# Shaping a nanobody against lumazine synthase

An arginine projects from a helix of 6,7-dimethyl-8-ribityllumazine synthase from Lactobacillaceae, placing a positive charge one turn from a greasy leucine. This mixed surface is the target of the nanobody studied here. All structures are computed, and every change in binding is an estimate that no experiment has checked.

Target sequence: MTEILGLPITRPVKVGIVVADFNDLVTTRLLAGAQQALRQAGIPEENILVVQVPGAMELPRVTRRLSETGVIDGVIALGAVVQGETDHYTYVCQQSAAGLAQASLTGPIPVMFGVLMTANMDQALNRAGGKGGNKGRECAQALLQVLSVEQQLSELR

Starting nanobody: EVQLLESGGGEVQPGGSLRLSCAASGFTGGIDEMSWYRQAPGKQREWVSVIKNDLETYYAESVKGRFTISRDNAKNTLYLQMSSLRAEDTAVYYCTSITRDPFRKGDYEDYWGQGTLVTVKP

Computed backbone of the complex, before any changes:
Amino acid sequence: MTEILGLPITRPVKVGIVVADFNDLVTTRLLAGAQQALRQAGIPEENILVVQVPGAMELPRVTRRLSETGVIDGVIALGAVVQGETDHYTYVCQQSAAGLAQASLTGPIPVMFGVLMTANMDQALNRAGGKGGNKGRECAQALLQVLSVEQQLSELR
Amino acid sequence: EVQLLESGGGEVQPGGSLRLSCAASGFTGGIDEMSWYRQAPGKQREWVSVIKNDLETYYAESVKGRFTISRDNAKNTLYLQMSSLRAEDTAVYYCTSITRDPFRKGDYEDYWGQGTLVTVKP
């Protein structure tokens, strides 16, 4: 049996973070968590690019544009969508999630989905907490694991 | 080196009050937000309250009307005045902060204290 696991990255990795400004009480915390996780994993500050967009609806297009530049090895998309008007919440959640999934599946590099979709602000802030409870941190850790796995998959040839 | 140090925890009867403090030191720039989170035994950590540098405040629904967050920017100290305490408020309370890096646009630092235990006796 052959088992492929996420291992520590041994080569320079460049990471893009695309973060929505809307609900900045939450998204600032997601961003801090992601940045801390990357620093703790040894990613140099010069290898981290932060791109800010107005809201979650802008995440897919800007993520795809960033992915296509060829200067980034992976993207962390960060946003927070808190339920308000029922139809707007559902549409934003569906379009941002589908767009980011498409950017990852059809684009040149992996995209981590760090968009919180919650009924209220309490739930969002609970997912933007510190150790073990910050979605931004989790996405950064997941990206590094996925990059390691993808490198190993390429080596199967 | 940045440090957040909580104090003021202890045991209290239901309906009682406690005031938590968090002393912040080692910060080289302004602190954008300071917050309280708590973790009850066997549960995931949950957000309690946040105060921004302009003193705007926000509260979790479970504590509205009972807890008051405040900060003294001159002393870099965060407070949580807790009243009408209930058994479900028993938890370790953590002080946290978000600071903006003055030299890296869009770069933030997230700091956490060690926590202070609040026990509301049955």
């Amino acid at each position: 049996m052959t088992e492929i696991l996420g291992l520590p990255i041994t080569r320079p990795v460049k990471v893009g973070i695309v973060v929505a400004d809307f609900n900045d009480l939450v998204t600032t915390r997601l961003l801090a968590g992601a940045q801390q996780a990357l620093r703790q994993a040894g990613i140099p500050e010069e290898n981290i690019l932060v791109v800010q967009v107005p809201g979650a609806m802008e995440l897919p297009r800007v993520t795809r544009r960033l992915s296509e530049t060829g200067v980034i090895d992976g993207v962390i998309a960060l946003g927070a969508v808190v339920q308000g008007e029922t139809d707007h919440y559902t549409y934003v959640c569906q379009q941002s999630a589908a767009g980011l999934a498409q950017a990852s599946l059809t684009g040149p590099i992996p995209v981590m989905f760090g968009v919180l979709m919650t009924a209220n602000m309490d739930q969002a802030l609970n997912r933007a907490g510190g150790k073990g409870g910050n979605k931004g941190r989790e996405c950064a850790q997941a990206l590094l694991q996925v990059l390691s796995v993808e490198q190993q998959l390429s080596e199967l040839r | 080196e940045v440090q957040l140090l909580e104090s003021g925890g202890g045991e209290v009867q239901p309906g009682g009050s406690l005031r938590l403090s968090c002393a912040a030191s080692g910060f080289t720039g302004g602190i954008d937000e300071m917050s309280w989170y708590r973790q009850a035994p066997g549960k995931q950590r949950e957000w309690v309250s946040v105060i921004k540098n302009d003193l705007e405040t926000y509260y979790a629904e479970s504590v509205k009307g009972r807890f008051t967050i405040s900060r003294d920017n001159a002393k870099n100290t965060l407070y949580l005045q807790m009243s009408s305490l209930r058994a479900e408020d028993t938890a370790v309370y953590y002080c946290t902060s978000i600071t903006r890096d003055p030299f890296r646009k869009g770069d933030y630092e997230d700091y956490w204290g060690q926590g202070t235990l609040v026990t509301v006796k049955p």

Numbering runs sequentially along each chain, without an antibody scheme. At the start, the binder's E33, S35 and I98 meet that arginine, R29, while its V50 and Y58 rest on the leucine, L25. Its CDR3 loop follows the target helix toward R39. Each mutant is made from the best design so far and compared with it, and mutations carry forward only when predicted binding improves.

## Mutant 1

What does V50A+D107N+Y108D do to CDR2 and CDR3? The mutant is predicted to bind about as well as the start, which stays in place.

Binder A50 still meets target L25. N107 gives up aspartate's salt bridge to target R39 and hydrogen bond to Q35, but also its like-charge encounter with E45. D108 loses tyrosine's packing against target T28, L31 and A32. New contacts elsewhere, including a salt bridge from binder K52 to target D24, may compensate.

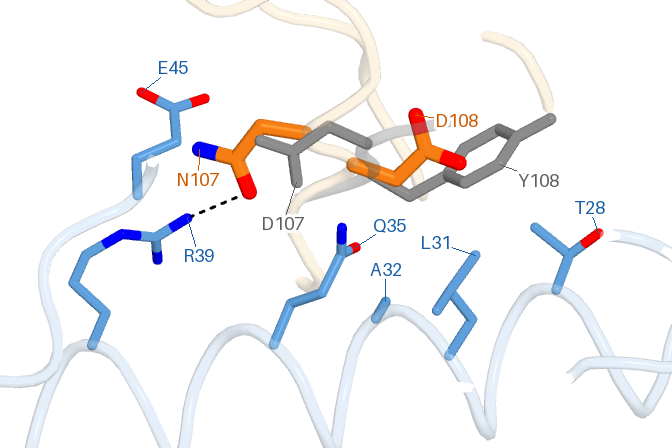
Y108D and D107N beside target T28, L31, A32, Q35, R39 and E45, with old side chains gray, new ones orange and target residues blue. The close-ups each come from a single predicted structure, whose polar contacts are dashed; the discussion ignores those that don't recur across predictions.

## Mutant 2

How does V50M+D110N fare? It is predicted to bind far worse, with no reliable placement on the target.

Binder V50 lay against target L25, and the backbone of D110 hydrogen-bonded to target Q36. Methionine may be too long for its space, or the lost negative charge may matter.

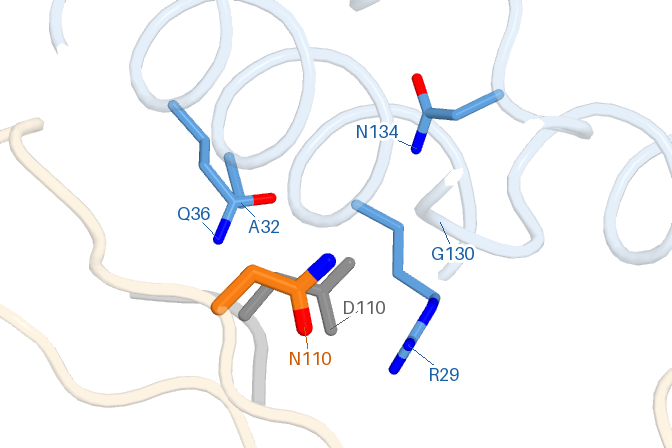
D110N near target R29, A32 and Q36.

## Mutant 3

What follows from E33D+Y108R, in CDR1 and CDR3? Predicted binding is much worse, and the complex is uncertain.

The shorter acid may struggle to keep the binder's salt bridge to target R29. Arginine, meanwhile, brings a charge to the largely nonpolar target patch of T28, L31 and A32, although mutant 1 tolerated an acid there.

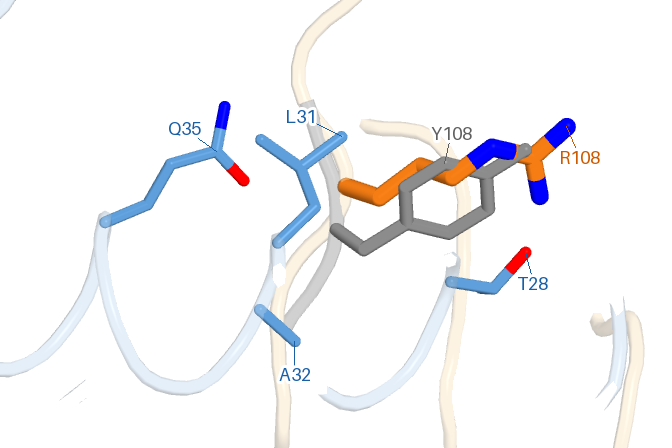
Y108R beside target T28, L31, A32 and Q35.

## Mutant 4

What about I98D+D107E, both in CDR3? This pair is predicted to bind far worse, and no dependable pose emerges.

Binder I98 leaned on target R29, while D107 paired with target R39. An acid near arginine sounds attractive, but it may not repay the loss of isoleucine's nonpolar surface. The longer glutamate could also disturb the R39 pairing.

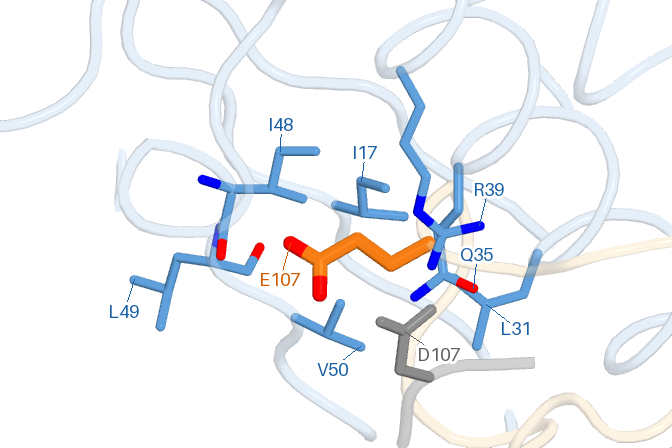
D107E laid onto the earlier design's pose, near target L31, Q35 and R39.

## Mutant 5

What happens with E33F+K52R, in CDR1 and CDR2? The mutant is predicted to bind better and becomes the best design so far.

Binder position 33 trades its salt bridge with target R29 for a ring lying against D24, L25 and T28, and binder S35 loses its hydrogen bond to R29. Where K52 only grazed target D24, R52 forms a salt bridge and also contacts L25. Together, the mutations plausibly gain by covering that leucine and pairing the acid beside it.

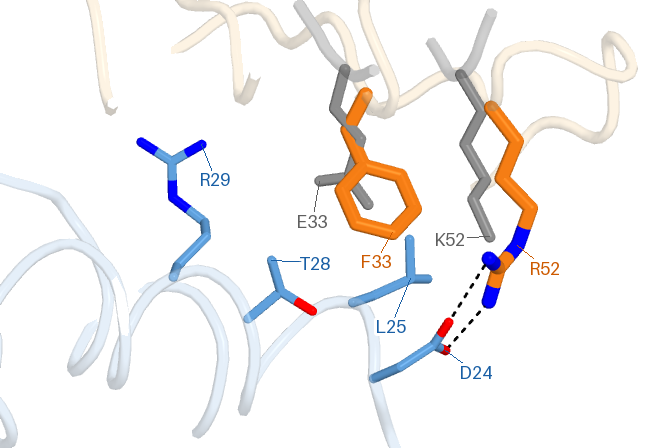
E33F and K52R with target D24, L25, T28 and R29.

## Mutant 6

How does CDR3 respond to Y108T+E109D+D110W? The design is predicted to bind much worse and cannot be placed with confidence.

In the best design so far, binder E109 and D110 form salt bridges to target R39 and R29, respectively. The mutations shorten one acid, replace the other with a bulky ring, and shrink the side chain covering target L31. Any of these could contribute.

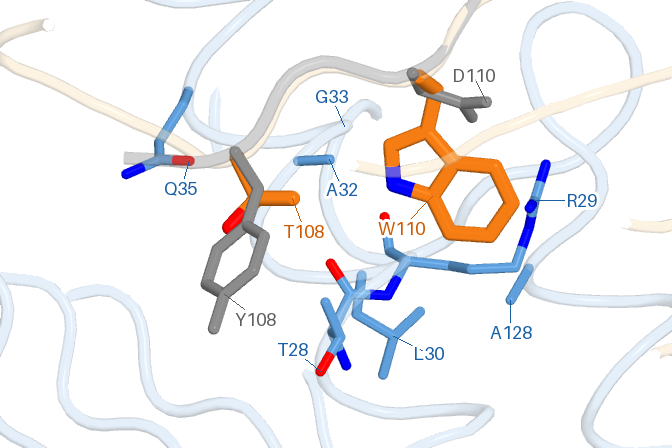
D110W and Y108T overlaid on the earlier pose, near target T28, R29, A32 and Q35.

## Mutant 7

Where does F33L+Y58T+Y59R lead? It is predicted to bind far worse, leaving no trustworthy pose.

The binder's F33 and Y58 rings both touched target L25, whereas Y59 only brushed target D122. Smaller side chains at 33 and 58 may leave the leucine poorly covered, though the added charge is another suspect.

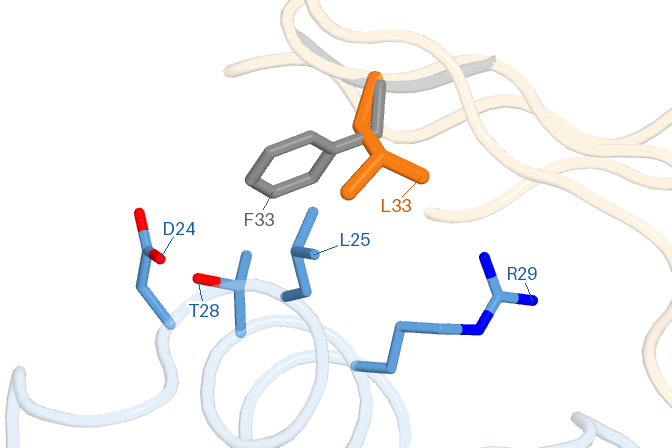
F33L superimposed on the earlier pose, with target D24, L25, T28 and R29.

## Mutant 8

Can leucine stand in for tyrosine in Y58L+Y108L? The mutant is predicted to bind far worse.

Binder L108 retains the packing against target T28, L31 and A32 and the backbone hydrogen bond to Q35. The visible disruption is in CDR2: L58 leaves target L25 for M121, and binder R52 also loses L25. Uncovering that leucine is a likely explanation.

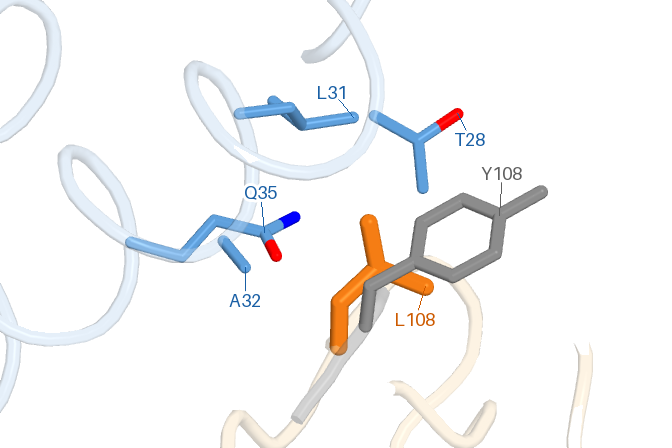
Y108L against target T28, L31, A32 and Q35.

## Mutant 9

And Y58G+Y108H, at the same positions? Predicted binding is again much worse, this time without a settled pose.

Glycine removes the binder side chain that met target L25 and may loosen CDR2. Histidine offers the target's L31 patch a smaller, more polar ring.

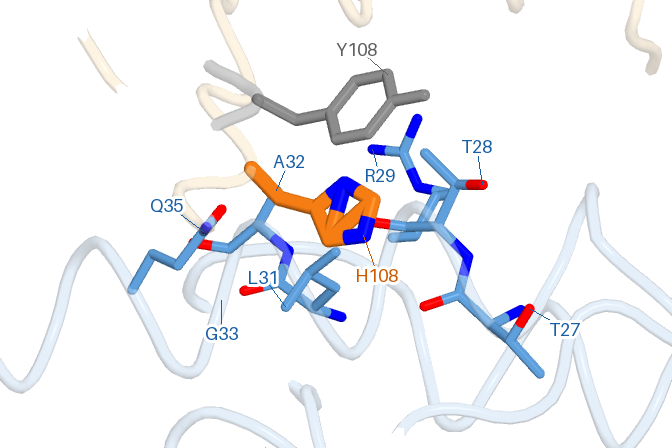
Y108H laid onto the earlier pose, near target T28, L31, A32 and Q35.

## Mutant 10

What comes of R104N+Y108F in CDR3? This mutant is predicted to bind far worse, and its placement is unresolved.

Binder R104 met target E45 through packing, a salt bridge and a hydrogen bond to its backbone. Short, neutral asparagine could hardly reproduce that. Phenylalanine removes only a hydroxyl, so R104N seems the likelier cause, though it is not tested alone.

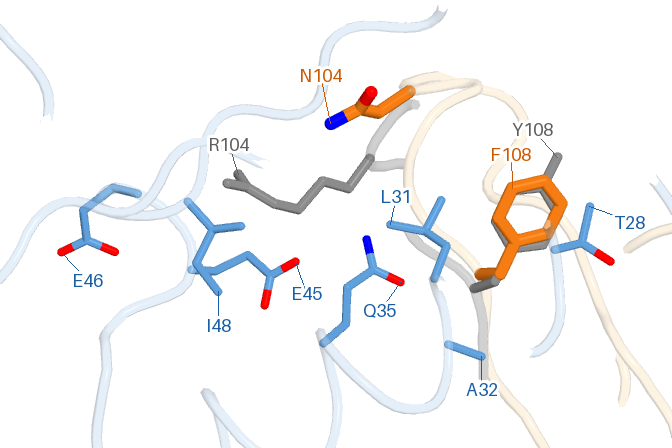
Y108F and R104N with target T28, L31, A32, Q35 and E45.

## Mutant 11

What if the pair is G106L+Y108F instead? It is predicted to bind better, and both mutations carry forward.

Binder L106 keeps glycine's backbone hydrogen bond to target Q35 and adds a side chain that reaches target strand residues V50 and Q52. F108 preserves tyrosine's contacts. Elsewhere, binder Y37 gains a hydrogen bond to target R29, while R104 stops packing against target E45. The added nonpolar contact at 106 may explain the gain.

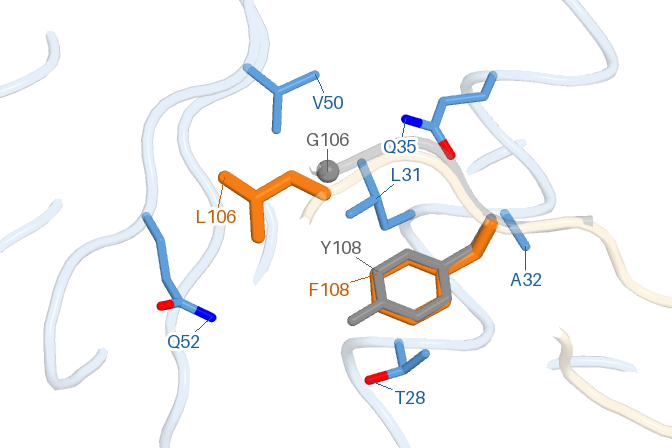
Y108F and G106L with target T28, L31, A32, Q35, V50 and Q52.

## Mutant 12

How much does I98L+P102L matter? The mutant is predicted to bind much worse, with no convincing complex.

Leucine branches differently from binder I98 and may fit less well against target R29. Binder P102 had no lasting target contact, but its rigidity could help shape CDR3.

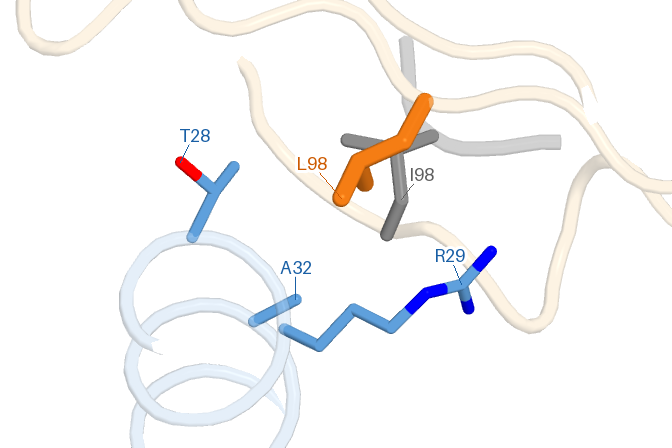
I98L beside target T28, R29 and A32.

## Mutant 13

What do the polar side chains of F33H+T96Q+L106N bring? The design is predicted to bind far worse.

Binder H33 loses packing with target D24 and, along with binder S35, gains a hydrogen bond to target R29. However, that arginine loses its bonds to binder positions 96, 37 and 110. N106 still touches target V50 but no longer Q52. The new hydrogen bonds apparently fail to cover these losses.

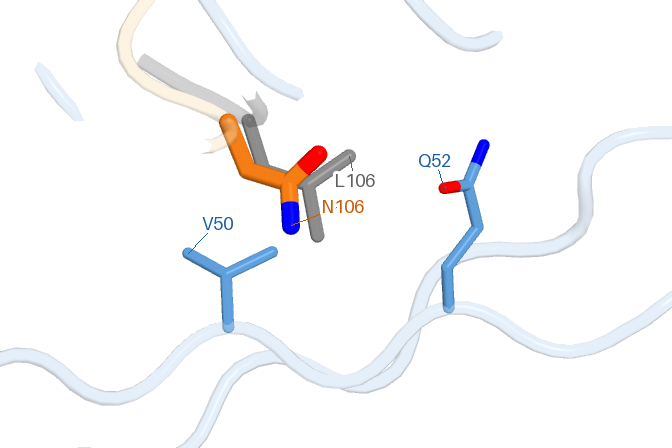
L106N beside target V50 and Q52.

## Mutant 14

Which way does Y58F+F103T+E109T move the design? It is predicted to bind better and takes over as the best design so far.

Binder F58 stays against target L25, and position 103 has no stable target contact before or after. T109 surrenders the salt bridge to target R39 and merely skims A32, while binder R104 now sits near the like-charged R39. These contacts do not explain the improvement.

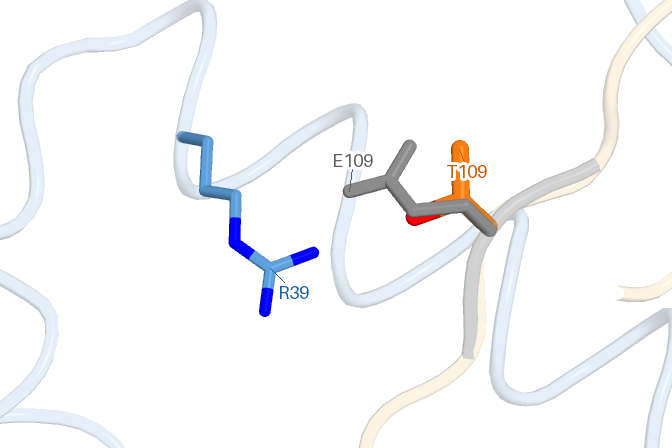
E109T near target R39.

## Mutant 15

What is the effect of V50M+L106H+T109L? Binding is predicted to be far worse, and the pose is in doubt.

As in mutant 2, methionine may crowd target L25. Histidine may suit target V50 and Q52 less well than leucine did, while binder T109 had little contact to lose.

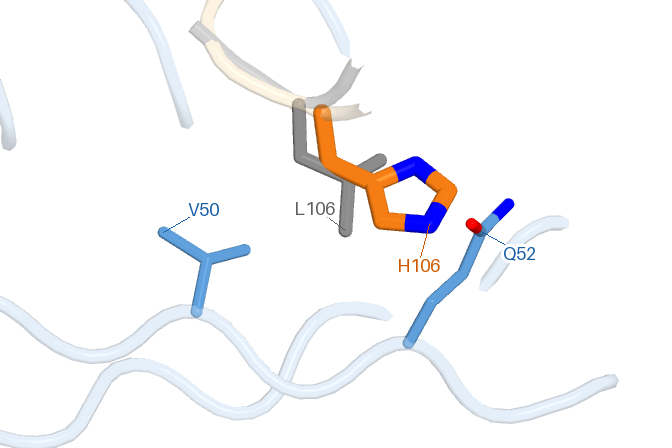
L106H next to target V50 and Q52.

## Mutant 16

How does replacing phenylalanines through F58V+F108H turn out? The mutant is predicted to bind much worse.

Binder V58 scarcely reaches target L25, and R52 loses that contact too. H108 keeps target T28 and the backbone bond to Q35, but lets go of L31 and A32. Both nonpolar patches appear less well covered.

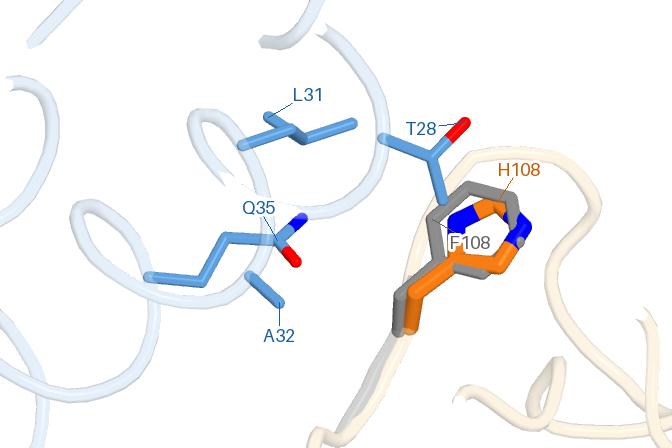
F108H with target T28, L31, A32 and Q35.

## Mutant 17

What results from F33K+F58L+D110L? It is predicted to bind far worse, with no clear docking arrangement.

The binder loses its phenylalanine rings around target L25 and the acid paired with target R29. Lysine could in principle pair with target D24, but may instead be repelled by R29.

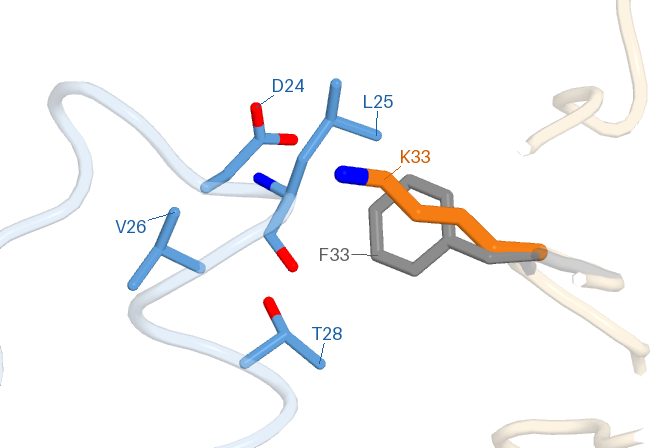
F33K placed on the earlier pose, near target D24, L25 and T28.

## Mutant 18

What happens when R52S+D107G removes opposite charges? The mutant is predicted to bind far worse.

Binder S52 makes no consistent contact, forfeiting target D24 and L25, and G107 loses the salt bridge to target R39. Mutant 1 lost that R39 bridge with little net effect, so suspicion falls on R52S or on glycine's added flexibility.

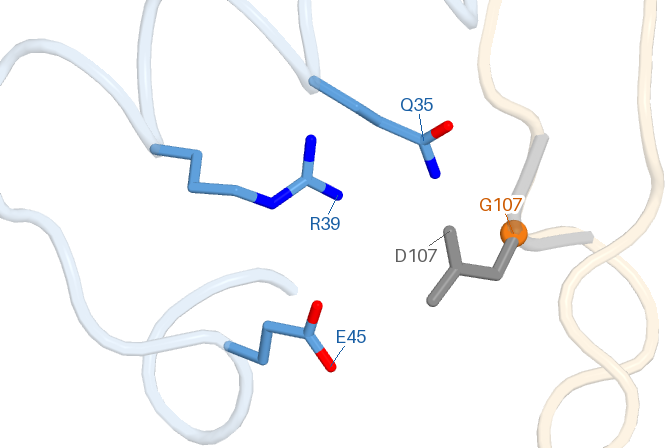
D107G near target Q35, R39 and E45.

## The resulting design

Mutant 14 is the best overall, carrying E33F+K52R+Y58F+F103T+G106L+Y108F+E109T. It is predicted to bind far better than the start, with a confidently modelled interface.

Final sequence: EVQLLESGGGEVQPGGSLRLSCAASGFTGGIDFMSWYRQAPGKQREWVSVIRNDLETFYAESVKGRFTISRDNAKNTLYLQMSSLRAEDTAVYYCTSITRDPTRKLDFTDYWGQGTLVTVKP

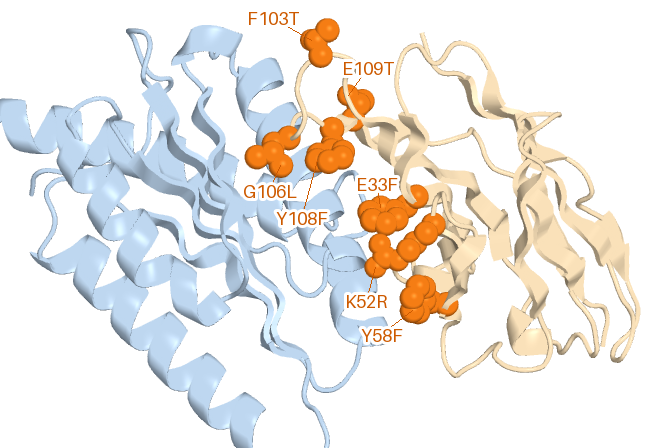
The whole final complex, with the target pale blue, the binder pale orange and side chains that differ from the start as orange spheres.

## What this target wants

The predictions favor surrounding target L25 with aromatic rings at binder positions 33 and 58, a compact side chain at 50, and an arginine at 52 that also pairs with target D24. In CDR3, they favor leucine at 106 against target V50 and Q52, and phenylalanine at 108 over target T28, L31 and A32, with both backbones bonding to Q35.

Target R29 is best served by mixed chemistry: hydrogen bonds from binder Y37 and T96, packing from I98, and an acid at 110. The binder's framework residues W47, E61 and W112 meet the target between D122 and G130, but their preferences are untested.

The predictions disfavor mutants with a nonaromatic residue at binder position 58, methionine at 50, a polar side chain at 106, or a replacement for F33, R52, I98 or D110. Because every mutation comes with others, these preferences are inferred from combinations.